Nanobody substitutions against a Campylobacter phosphopantetheinyl transferase family protein

This site on a Campylobacter phosphopantetheinyl transferase family protein posed a mixed chemical problem: nonpolar side chains on helices lay beside strands bearing lysines, threonines and accessible backbone. Every structure described here, and every gain, loss or lack of change in binding, was computed rather than measured.

Target sequence: MPKFALFITTKALHSFNLYKSDKRRLKKYPNLKYQSGFLLSRSLKWQFKLKDKICISHKKDICVIARSKRKIGIDIEELKERNFGAVMDFCFSNDEKNLVKNADDKLLAFYQIYTTKEAFIKLQNLGFSHLQSVNFNAILNRMKTKHITYKNFLITIVYKGK

Starting nanobody: QVQLQESGGGLVQAGGSLRLSCTTSGFTFGTNYLSWFRQAPGEEREFVGEILWVVGVTRYADSVKGRFTISRDNAKNTFYLQMNSLKTEDTAVYYCAREAPINPYLISDEYDPWGQGTQVTVSS

The two are predicted to dock like this:
């Protein structure tokens, strides 16, 4: 029995409808109609009838949606080189920094930890300011996680196993 | 195409130690969970432990916690099960397995591929 469903797109449909809440949001913020993240996610929502029980993430021209009857979180990030020091000082605990330091592939380790924490924060309906307060090892002890490499991106899903 | 191969099984006396290896040919493990399972005659396969390859975080079944350790060697595309303080109830065929690929409509806690298994026998 599947624990969740995952939907991925890189292209919006030429034509699609919006749910009422999305229509209201577009009326408030008309420039959303030009933003790829909005177009991709709402196209995907319409195509698969994904009204509720979902978590959405997008990066560049890729949008992912996870759907589950239970709580679920999803995050997608591009696997690119960057100065991780400042981000880790702000977002990671010392034990998480040590996991990255000790990994052979430090870039992949950073993103695996980062996307897991972000996905969990979304699952809990917490804001970005909670990244320091959630811990990667604690998440792995409480939750199931899935990691998918798609092109040069990492997708992480956090969900309850039982 | 993708294969896992266990080695290092054998006969050992209770209280002894044994190290199992699981090696792949043809790819690196990447972001996968990699797991050890065991199956005694007449029993279902039982989870032993897992490692999240890139970050090296491990988790173990309660029955082996403190006695078994999982590690990996990226250069050799190999991960290991170090079994210490072995008991007769640890006697089983041990399998390594990789977390199965994601299918958008069939996402579960499945494993693919599985190794062929290696016998561990702990004598009293």
């Amino acid at each position: 029995m599947p624990k969740f469903a995952l939907f991925i797109t890189t292209k919006a449909l030429h034509s699609f409808n919006l749910y009422k809440s999305d229509k209201r949001r577009l009326k408030k913020y008309p420039n959303l109609k030009y933003q790829s993240g909005f177009l991709l996610s709402r196209s995907l929502k319409w195509q698969f009838k994904l009204k509720d029980k979902i978590c959405i993430s997008h990066k560049k021209d890729i949008c992912v949606i996870a759907r589950s009857k239970r709580k679920i979180g999803i995050d997608i990030e591009e696997l690119k080189e960057r100065n991780f020091g400042a981000v880790m000082d702000f977002c990671f605990s010392n034990d998480e920094k040590n996991l990255v330091k000790n990994a052979d592939d430090k870039l992949l380790a950073f993103y695996q930890i980062y996307t897991t924490k972000e996905a969990f924060i979304k699952l809990q309906n917490l804001g970005f300011s909670h990244l320091q307060s959630v811990n990667f090892n604690a998440i792995l002890n409480r939750m199931k996680t899935k990691h998918i490499t798609y092109k040069n991106f990492l997708i992480t899903i956090v969900y309850k196993g039982k | 195409q993708v294969q896992l191969q266990e080695s290092g099984g054998g006969l050992v006396q209770a209280g002894g130690s044994l190290r199992l290896s699981c090696t792949t040919s043809g790819f690196t493990f990447g972001t996968n969970y990699l797991s050890w399972f065991r199956q005694a005659p007449g029993e279902e396969r039982e989870f032993v432990g897992e490692i999240l390859w890139v970050v090296g975080v491990t988790r173990y079944a309660d029955s082996v916690k403190g006695r078994f350790t999982i590690s990996r060697d990226n250069a050799k595309n190999t991960f290991y099960l170090q079994m210490n303080s072995l008991k007769t109830e640890d006697t089983a065929v041990y399998y390594c397995a990789r977390e199965a690929p994601i299918n958008p409509y069939l996402i579960s806690d499945e494993y693919d591929p599985w190794g062929q298994g290696t016998q561990v026998t702990v004598s009293s």

Numbering ran sequentially along each chain, without an antibody scheme, and all substitutions were in the binder.

1. Arginine went in place of Gly30, a CDR1 residue with no lasting target contact. Computationally, this binder bound comparably to the starting design, which was retained. The arginine only grazed target Leu108 and Gln112, probably too lightly to matter.

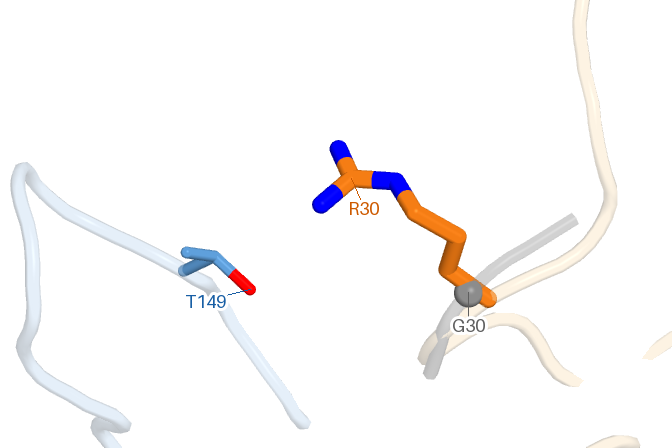
Arginine in place of Gly30 near target Thr149, with the old residue gray, the new orange and the target blue. Throughout, dashed lines are the polar contacts of just the one model drawn; the text counts only contacts that most of the models share.

2. Isoleucine went in place of Thr31 and asparagine in place of Asp109. The CDR1 threonine had touched target Leu108 and Leu154, with a backbone hydrogen bond to Gln112; the CDR3 aspartate had paired with target Lys3 and Lys144 and hydrogen-bonded to Tyr159. For predicted binding, the pair was neutral and was not kept. Isoleucine spread onto target His147, Ile148 and Thr149, while asparagine held Tyr159 without the salt bridges. Gain and loss may have cancelled.

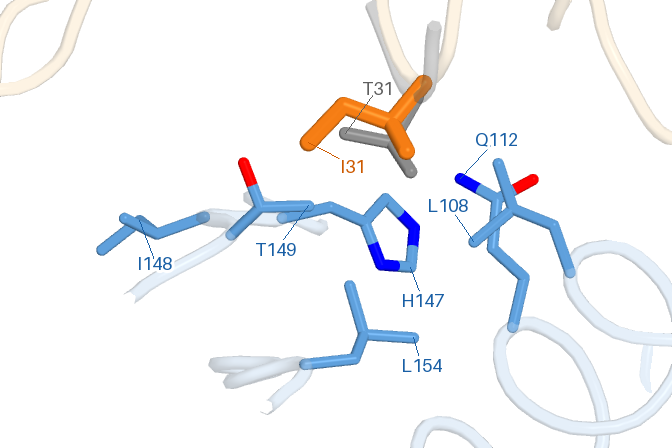
Isoleucine in place of Thr31, with target Leu108, Gln112, His147 and Thr149.

3. This step put tryptophan in place of Tyr33 in CDR1, with leucine in place of Pro104 and valine in place of Ile107 in CDR3. The old residues had hydrogen-bonded to target Thr145, Leu6 and Lys3, respectively. What followed was enhanced predicted binding, and all were carried forward. Tryptophan bonded to both side chain and backbone of target Thr145 and touched Leu140, leucine lay against target Leu6 and Ile8, and valine added backbone pairing with target Phe4. Better nonpolar coverage and strand pairing plausibly helped, though no substitution was isolated.

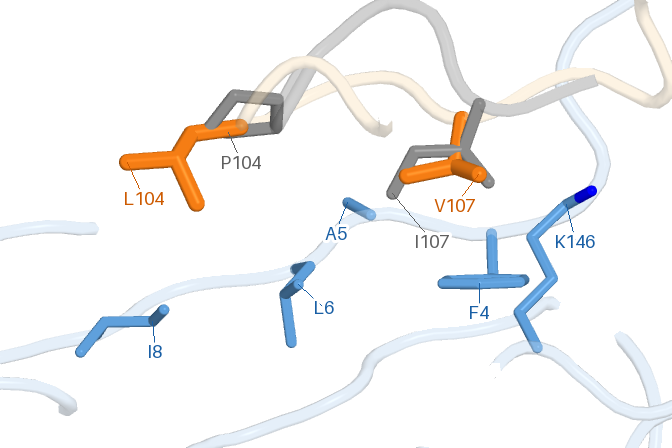
Valine in place of Ile107 and leucine in place of Pro104, with target Phe4, Leu6, Ile8 and Lys146.

4. Arginine was tried in place of the contact-free Gly30, with asparagine in place of Thr31, which touched target Leu108, Gln112 and Leu154. Modelled binding rose, making this the best design so far. Arginine rested on target Leu108, while asparagine hydrogen-bonded to target Gln112 and Thr149 and touched His147. The amide seemed well matched to these polar neighbours.

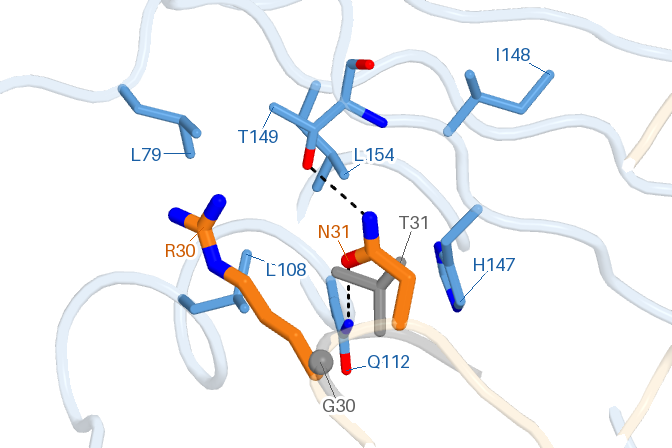
Asparagine in place of Thr31 and arginine in place of Gly30, with target Leu108, Gln112 and Thr149.

5. Tyrosine went in place of Asp109, which now formed salt bridges with target Lys144 and Lys146 and a hydrogen bond with Tyr159. Afterwards the binder was predicted to bind more loosely, so aspartate stayed. Tyrosine made no stable contact, and binder Val107 lost its backbone bond to target Lys3. The ring probably did not fit the aspartate's niche.

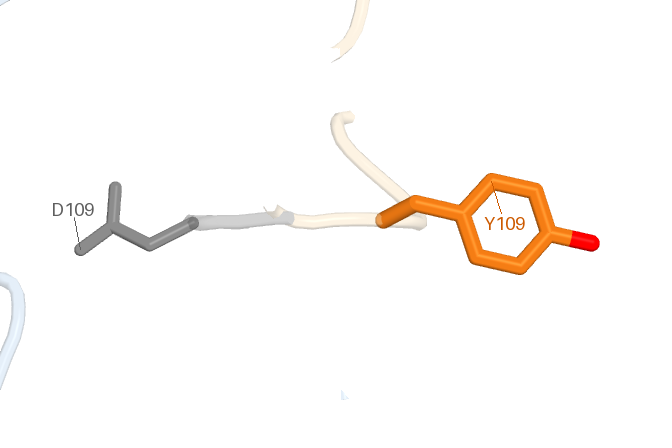
Tyrosine in place of Asp109, with the old binder overlaid on the new pose.

6. Threonine returned in place of Asn31, the hydrogen-bond partner of target Gln112 and Thr149. Computationally, this binder compared very unfavorably with the best design so far and was dropped. Threonine touched target Leu108 and made a backbone bond to Gln112 but missed Thr149, and binder Arg30 left target Leu108. This reversion isolated the asparagine's value, which likely came from its hydrogen bonding.

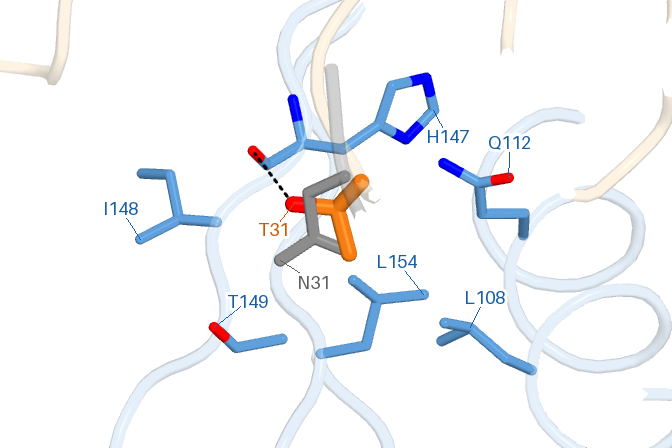
Threonine in place of Asn31, with target Leu108, Gln112, His147 and Thr149.

7. Glutamine went in place of Asp109, which sat among target Lys3, Lys144, Lys146 and Tyr159. As far as predicted binding went, it was detrimental and was discarded. Glutamine held none of these partners, and a new salt bridge from binder Glu110 to target Lys3 apparently could not compensate. Since asparagine had retained target Tyr159, extra length was a likely fault.

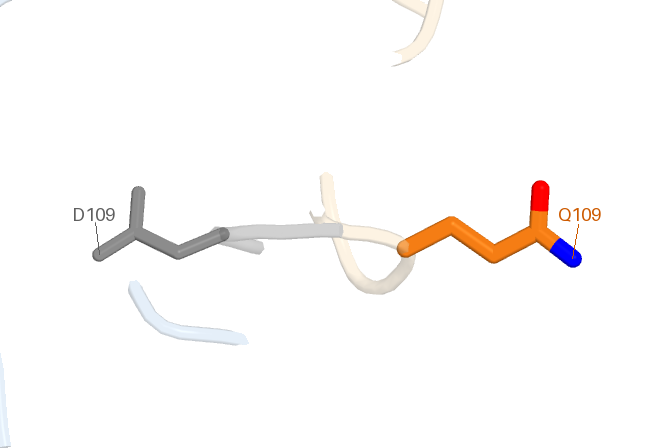
Glutamine in place of Asp109, with the old binder superimposed on the new pose.

8. CDR3 received proline in place of Ile102, aspartate in place of Ser108 and glutamate in place of Asp109. On the target, isoleucine had touched Lys146 and Ile148, serine the Met1 backbone, and aspartate the lysines and Tyr159. A large predicted impairment followed, and none was kept. Proline retained only target Ile148, the new aspartate brushed target Pro2, and glutamate found no steady partner. Charge alone seemed insufficient at position 109, although the blame could not be divided.

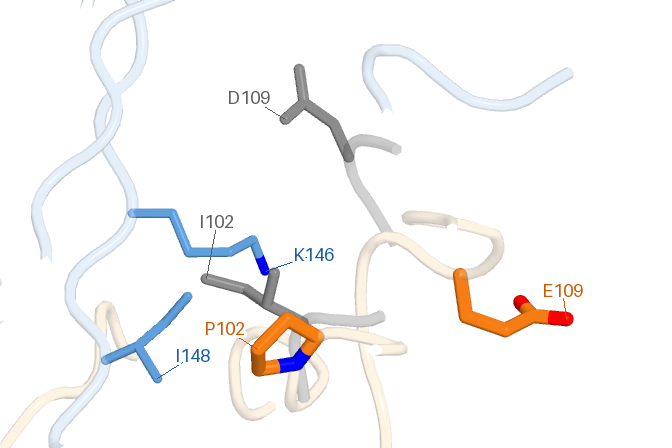
Glutamate in place of Asp109 and proline in place of Ile102, with target Lys146 and Ile148 and the old binder overlaid on the new pose.

9. Serine was tried in place of Val55, a CDR2 residue nestled among target Leu99, Ala109, Gln112, Ile113 and Phe136. Modelled binding dropped sharply, and valine stayed. The complex could not be placed reliably, leaving serine's contacts unknown. A small hydroxyl side chain presumably suited this largely nonpolar pocket poorly.

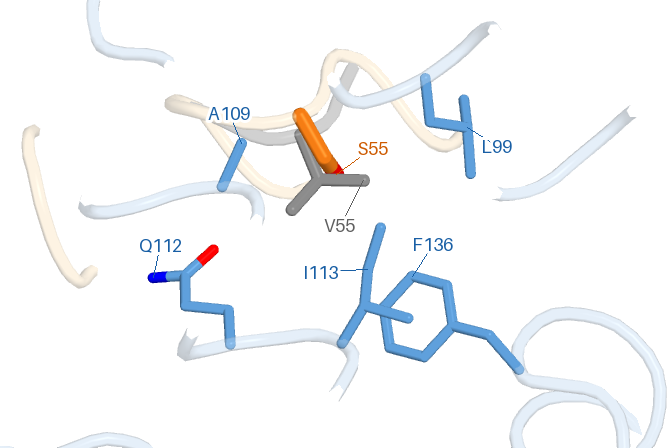
Serine in place of Val55, with target Leu99, Ala109, Gln112, Ile113 and Phe136.

10. Phenylalanine went in place of Leu52, which touched target His147 from CDR2, and aspartate in place of Ser108, which bonded to the target Met1 backbone. The binder was then expected to bind far more loosely and was set aside. Phenylalanine added target Gln112 and Phe136, and aspartate met target Pro2, but binder Trp33 lost its bond to the target Thr145 backbone. The ring may have displaced its neighbours, though the aspartate could also have been responsible.

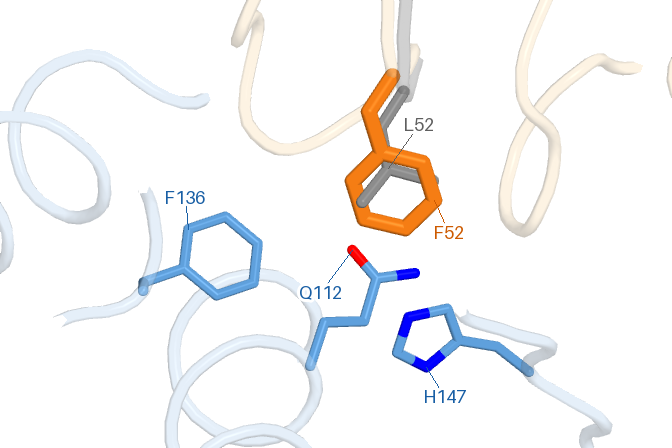
Phenylalanine in place of Leu52, with target Gln112, Phe136 and His147.

11. Glycine went in place of Tyr105, a CDR3 residue that lay against target Phe7 and Phe48 and paired with the Leu6 backbone. Computationally, this binder compared favorably with the best design so far and replaced it. Glycine kept only the backbone bond, so the contacts did not explain the gain. Its conformational freedom may have eased strain in the loop.

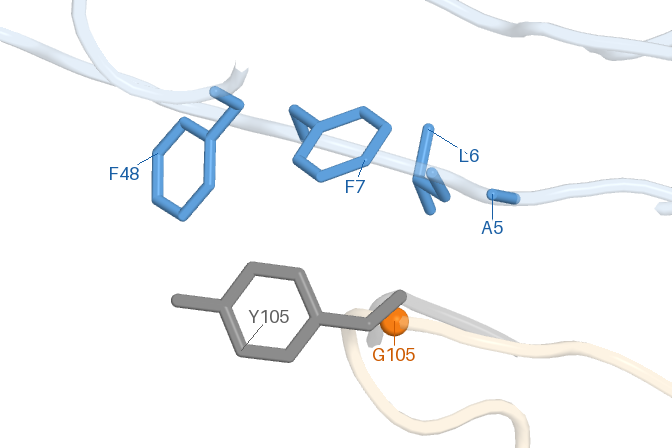
Glycine in place of Tyr105, with target Leu6, Phe7 and Phe48.

12. This step put lysine in place of Arg59 in CDR2, with proline in place of Glu99 and leucine in place of Ser108 in CDR3. Their target partners had been Leu140, Lys146 and Met1, respectively. For predicted binding, the combination was detrimental and was dropped. Lysine still bonded to the target Leu140 backbone and leucine touched target Met1 and Pro2, but proline forfeited the salt bridge, and binder Asn31 lost its bond to target Gln112. Those polar losses may have outweighed the new packing.

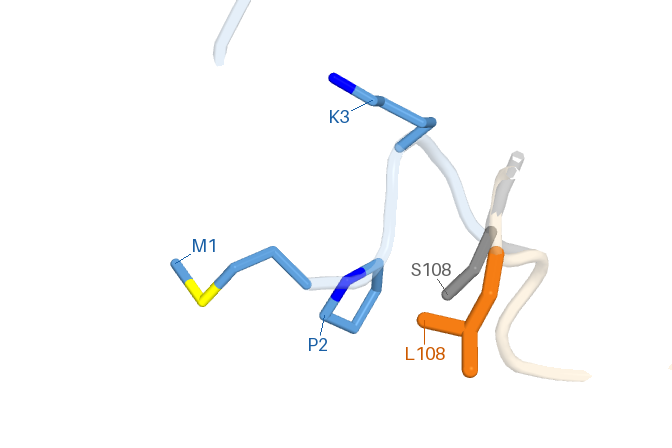
Leucine in place of Ser108, with target Met1, Pro2 and Lys3.

13. The binder received isoleucine in place of Trp33, aspartate in place of Ile102 and isoleucine in place of Leu104. The old residues had covered target Leu140 and Thr145, Lys146 and Ile148, and Leu6 and Ile8, respectively. Severe predicted impairment followed, and none was retained. Binder Ile33 and Asp102 scarcely reached the target, and Ile104 held only target Ile8. Lost packing and hydrogen bonds probably acted together.

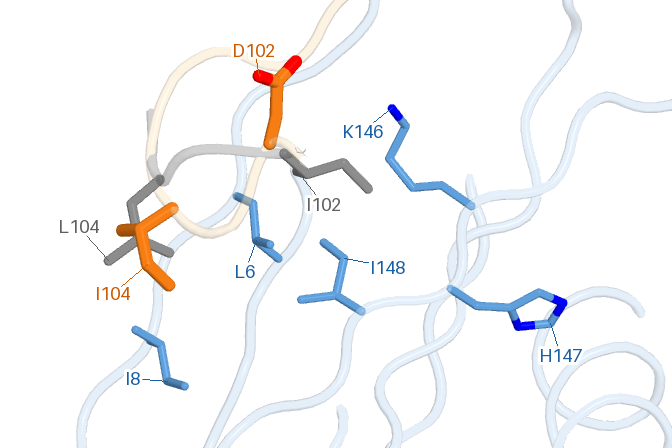
Aspartate in place of Ile102 and isoleucine in place of Leu104, with target Leu6, Ile8, Lys146 and Ile148.

14. Tyrosine was tried in place of Leu52, isoleucine in place of Leu106 and glycine in place of Val107. The old side chains had touched target His147, Pro2, and Phe4 with Lys146, respectively. Modelled binding fell, and the set was discarded. Tyrosine and isoleucine gained contacts, while glycine kept only backbone pairing. As with phenylalanine at 52, binder Trp33 and Val55 lost contacts, suggesting crowding, though removing the valine may also have mattered.

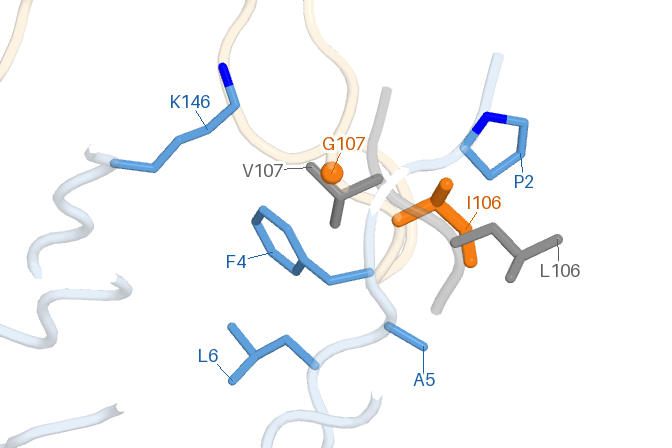
Glycine in place of Val107 and isoleucine in place of Leu106, with target Pro2, Phe4, Ala5 and Lys146.

15. Glutamine went in place of Asp109, the partner of target Lys144, Lys146 and Tyr159, now with binder Gly105 present. Afterwards the binder was predicted to bind much more loosely, and aspartate remained. Glutamine again found no lasting contact, and binder Val107 lost its backbone bonds to target Lys3 and Phe4. The aspartate therefore appeared to brace the adjoining strand pairing.

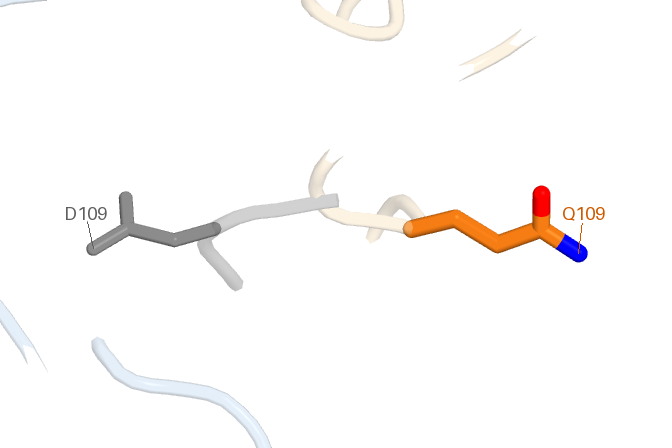
Glutamine in place of Asp109, with the old binder laid over the new pose.

16. Asparagine went in place of Val107, which paired with the backbone of target Lys3 and Phe4 and touched Phe4 and Lys146. Computationally, this binder bound comparably to the best design so far, which stood. Asparagine kept the backbone bonds and the target Phe4 contact, perhaps the essentials here, although binder Asp109 lost its salt bridge to target Lys146.

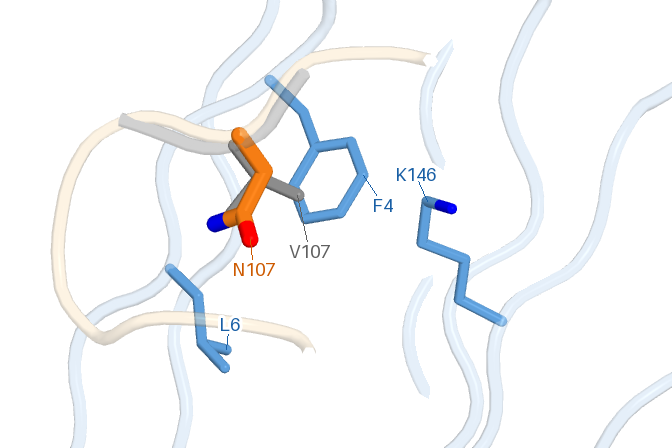
Asparagine in place of Val107, with target Phe4, Leu6 and Lys146.

17. Isoleucine went in place of Val57, which rested on target Phe136 and Leu140 from CDR2. As far as predicted binding went, it was neutral, and valine stayed. Isoleucine additionally reached target Leu99 and Asn137, but valine may already have covered the useful surface.

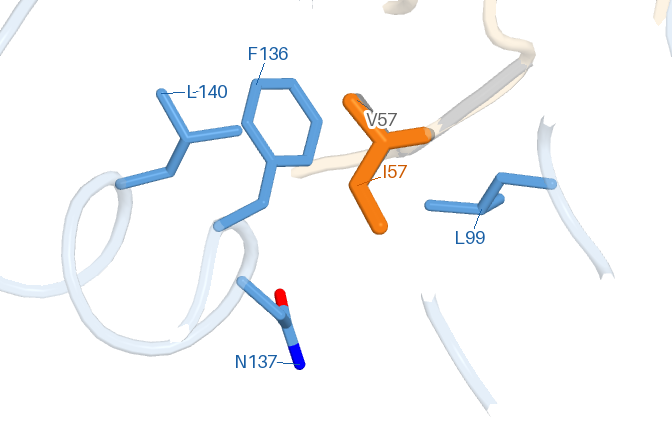
Isoleucine in place of Val57, with target Leu99, Phe136, Asn137 and Leu140.

18. CDR3 received valine in place of Ile102, proline in place of Leu104 and threonine in place of Ser108. Their target partners had been Lys146 and Ile148, Leu6 and Ile8, and Met1, respectively. No net effect on predicted binding followed, and none was adopted. Valine kept the same partners, proline retained target Ile8, and threonine touched target Met1 without the hydrogen bond. Enough packing apparently survived.

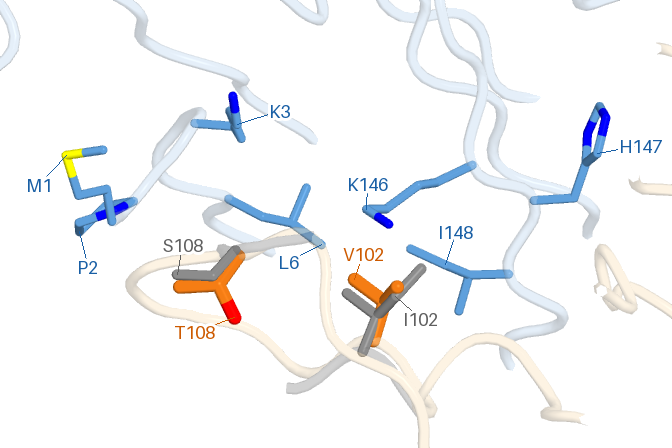
Valine in place of Ile102 and threonine in place of Ser108, with target Met1, Lys146 and Ile148.

The best design overall came from step 11 and was predicted to bind far better than the start, with a confidently modelled interface. It carried Arg30, Asn31, Trp33, Leu104, Gly105 and Val107.

Final nanobody: QVQLQESGGGLVQAGGSLRLSCTTSGFTFRNNWLSWFRQAPGEEREFVGEILWVVGVTRYADSVKGRFTISRDNAKNTFYLQMNSLKTEDTAVYYCAREAPINLGLVSDEYDPWGQGTQVTVSS

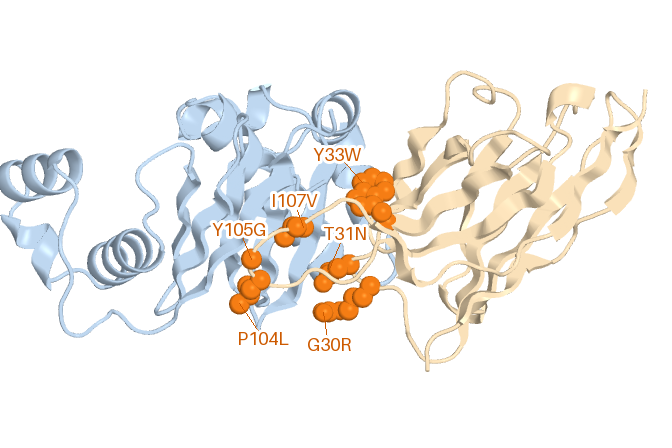
The whole final complex, with the target pale blue, the binder pale orange and side chains differing from the start as orange spheres.

The predictions favored a binder that combined nonpolar packing with short, well-placed polar side chains. Single substitutions gave the clearest support to binder Val55 in the helical pocket, Asn31 against target Gln112 and Thr149, Asp109 among the target lysines and Tyr159, and glycine over tyrosine at binder position 105. Binder Trp33 and Leu104, and an aliphatic residue at 102, were supported only in combinations. Binder position 57 accepted valine or isoleucine, and 107 accepted valine or asparagine with its backbone pairing intact. The predictions argued against serine at 55, threonine at 31 and longer side chains at 109, and less certainly against aromatic rings at 52, aspartate at 108 and giving up the salt bridge of binder Glu99.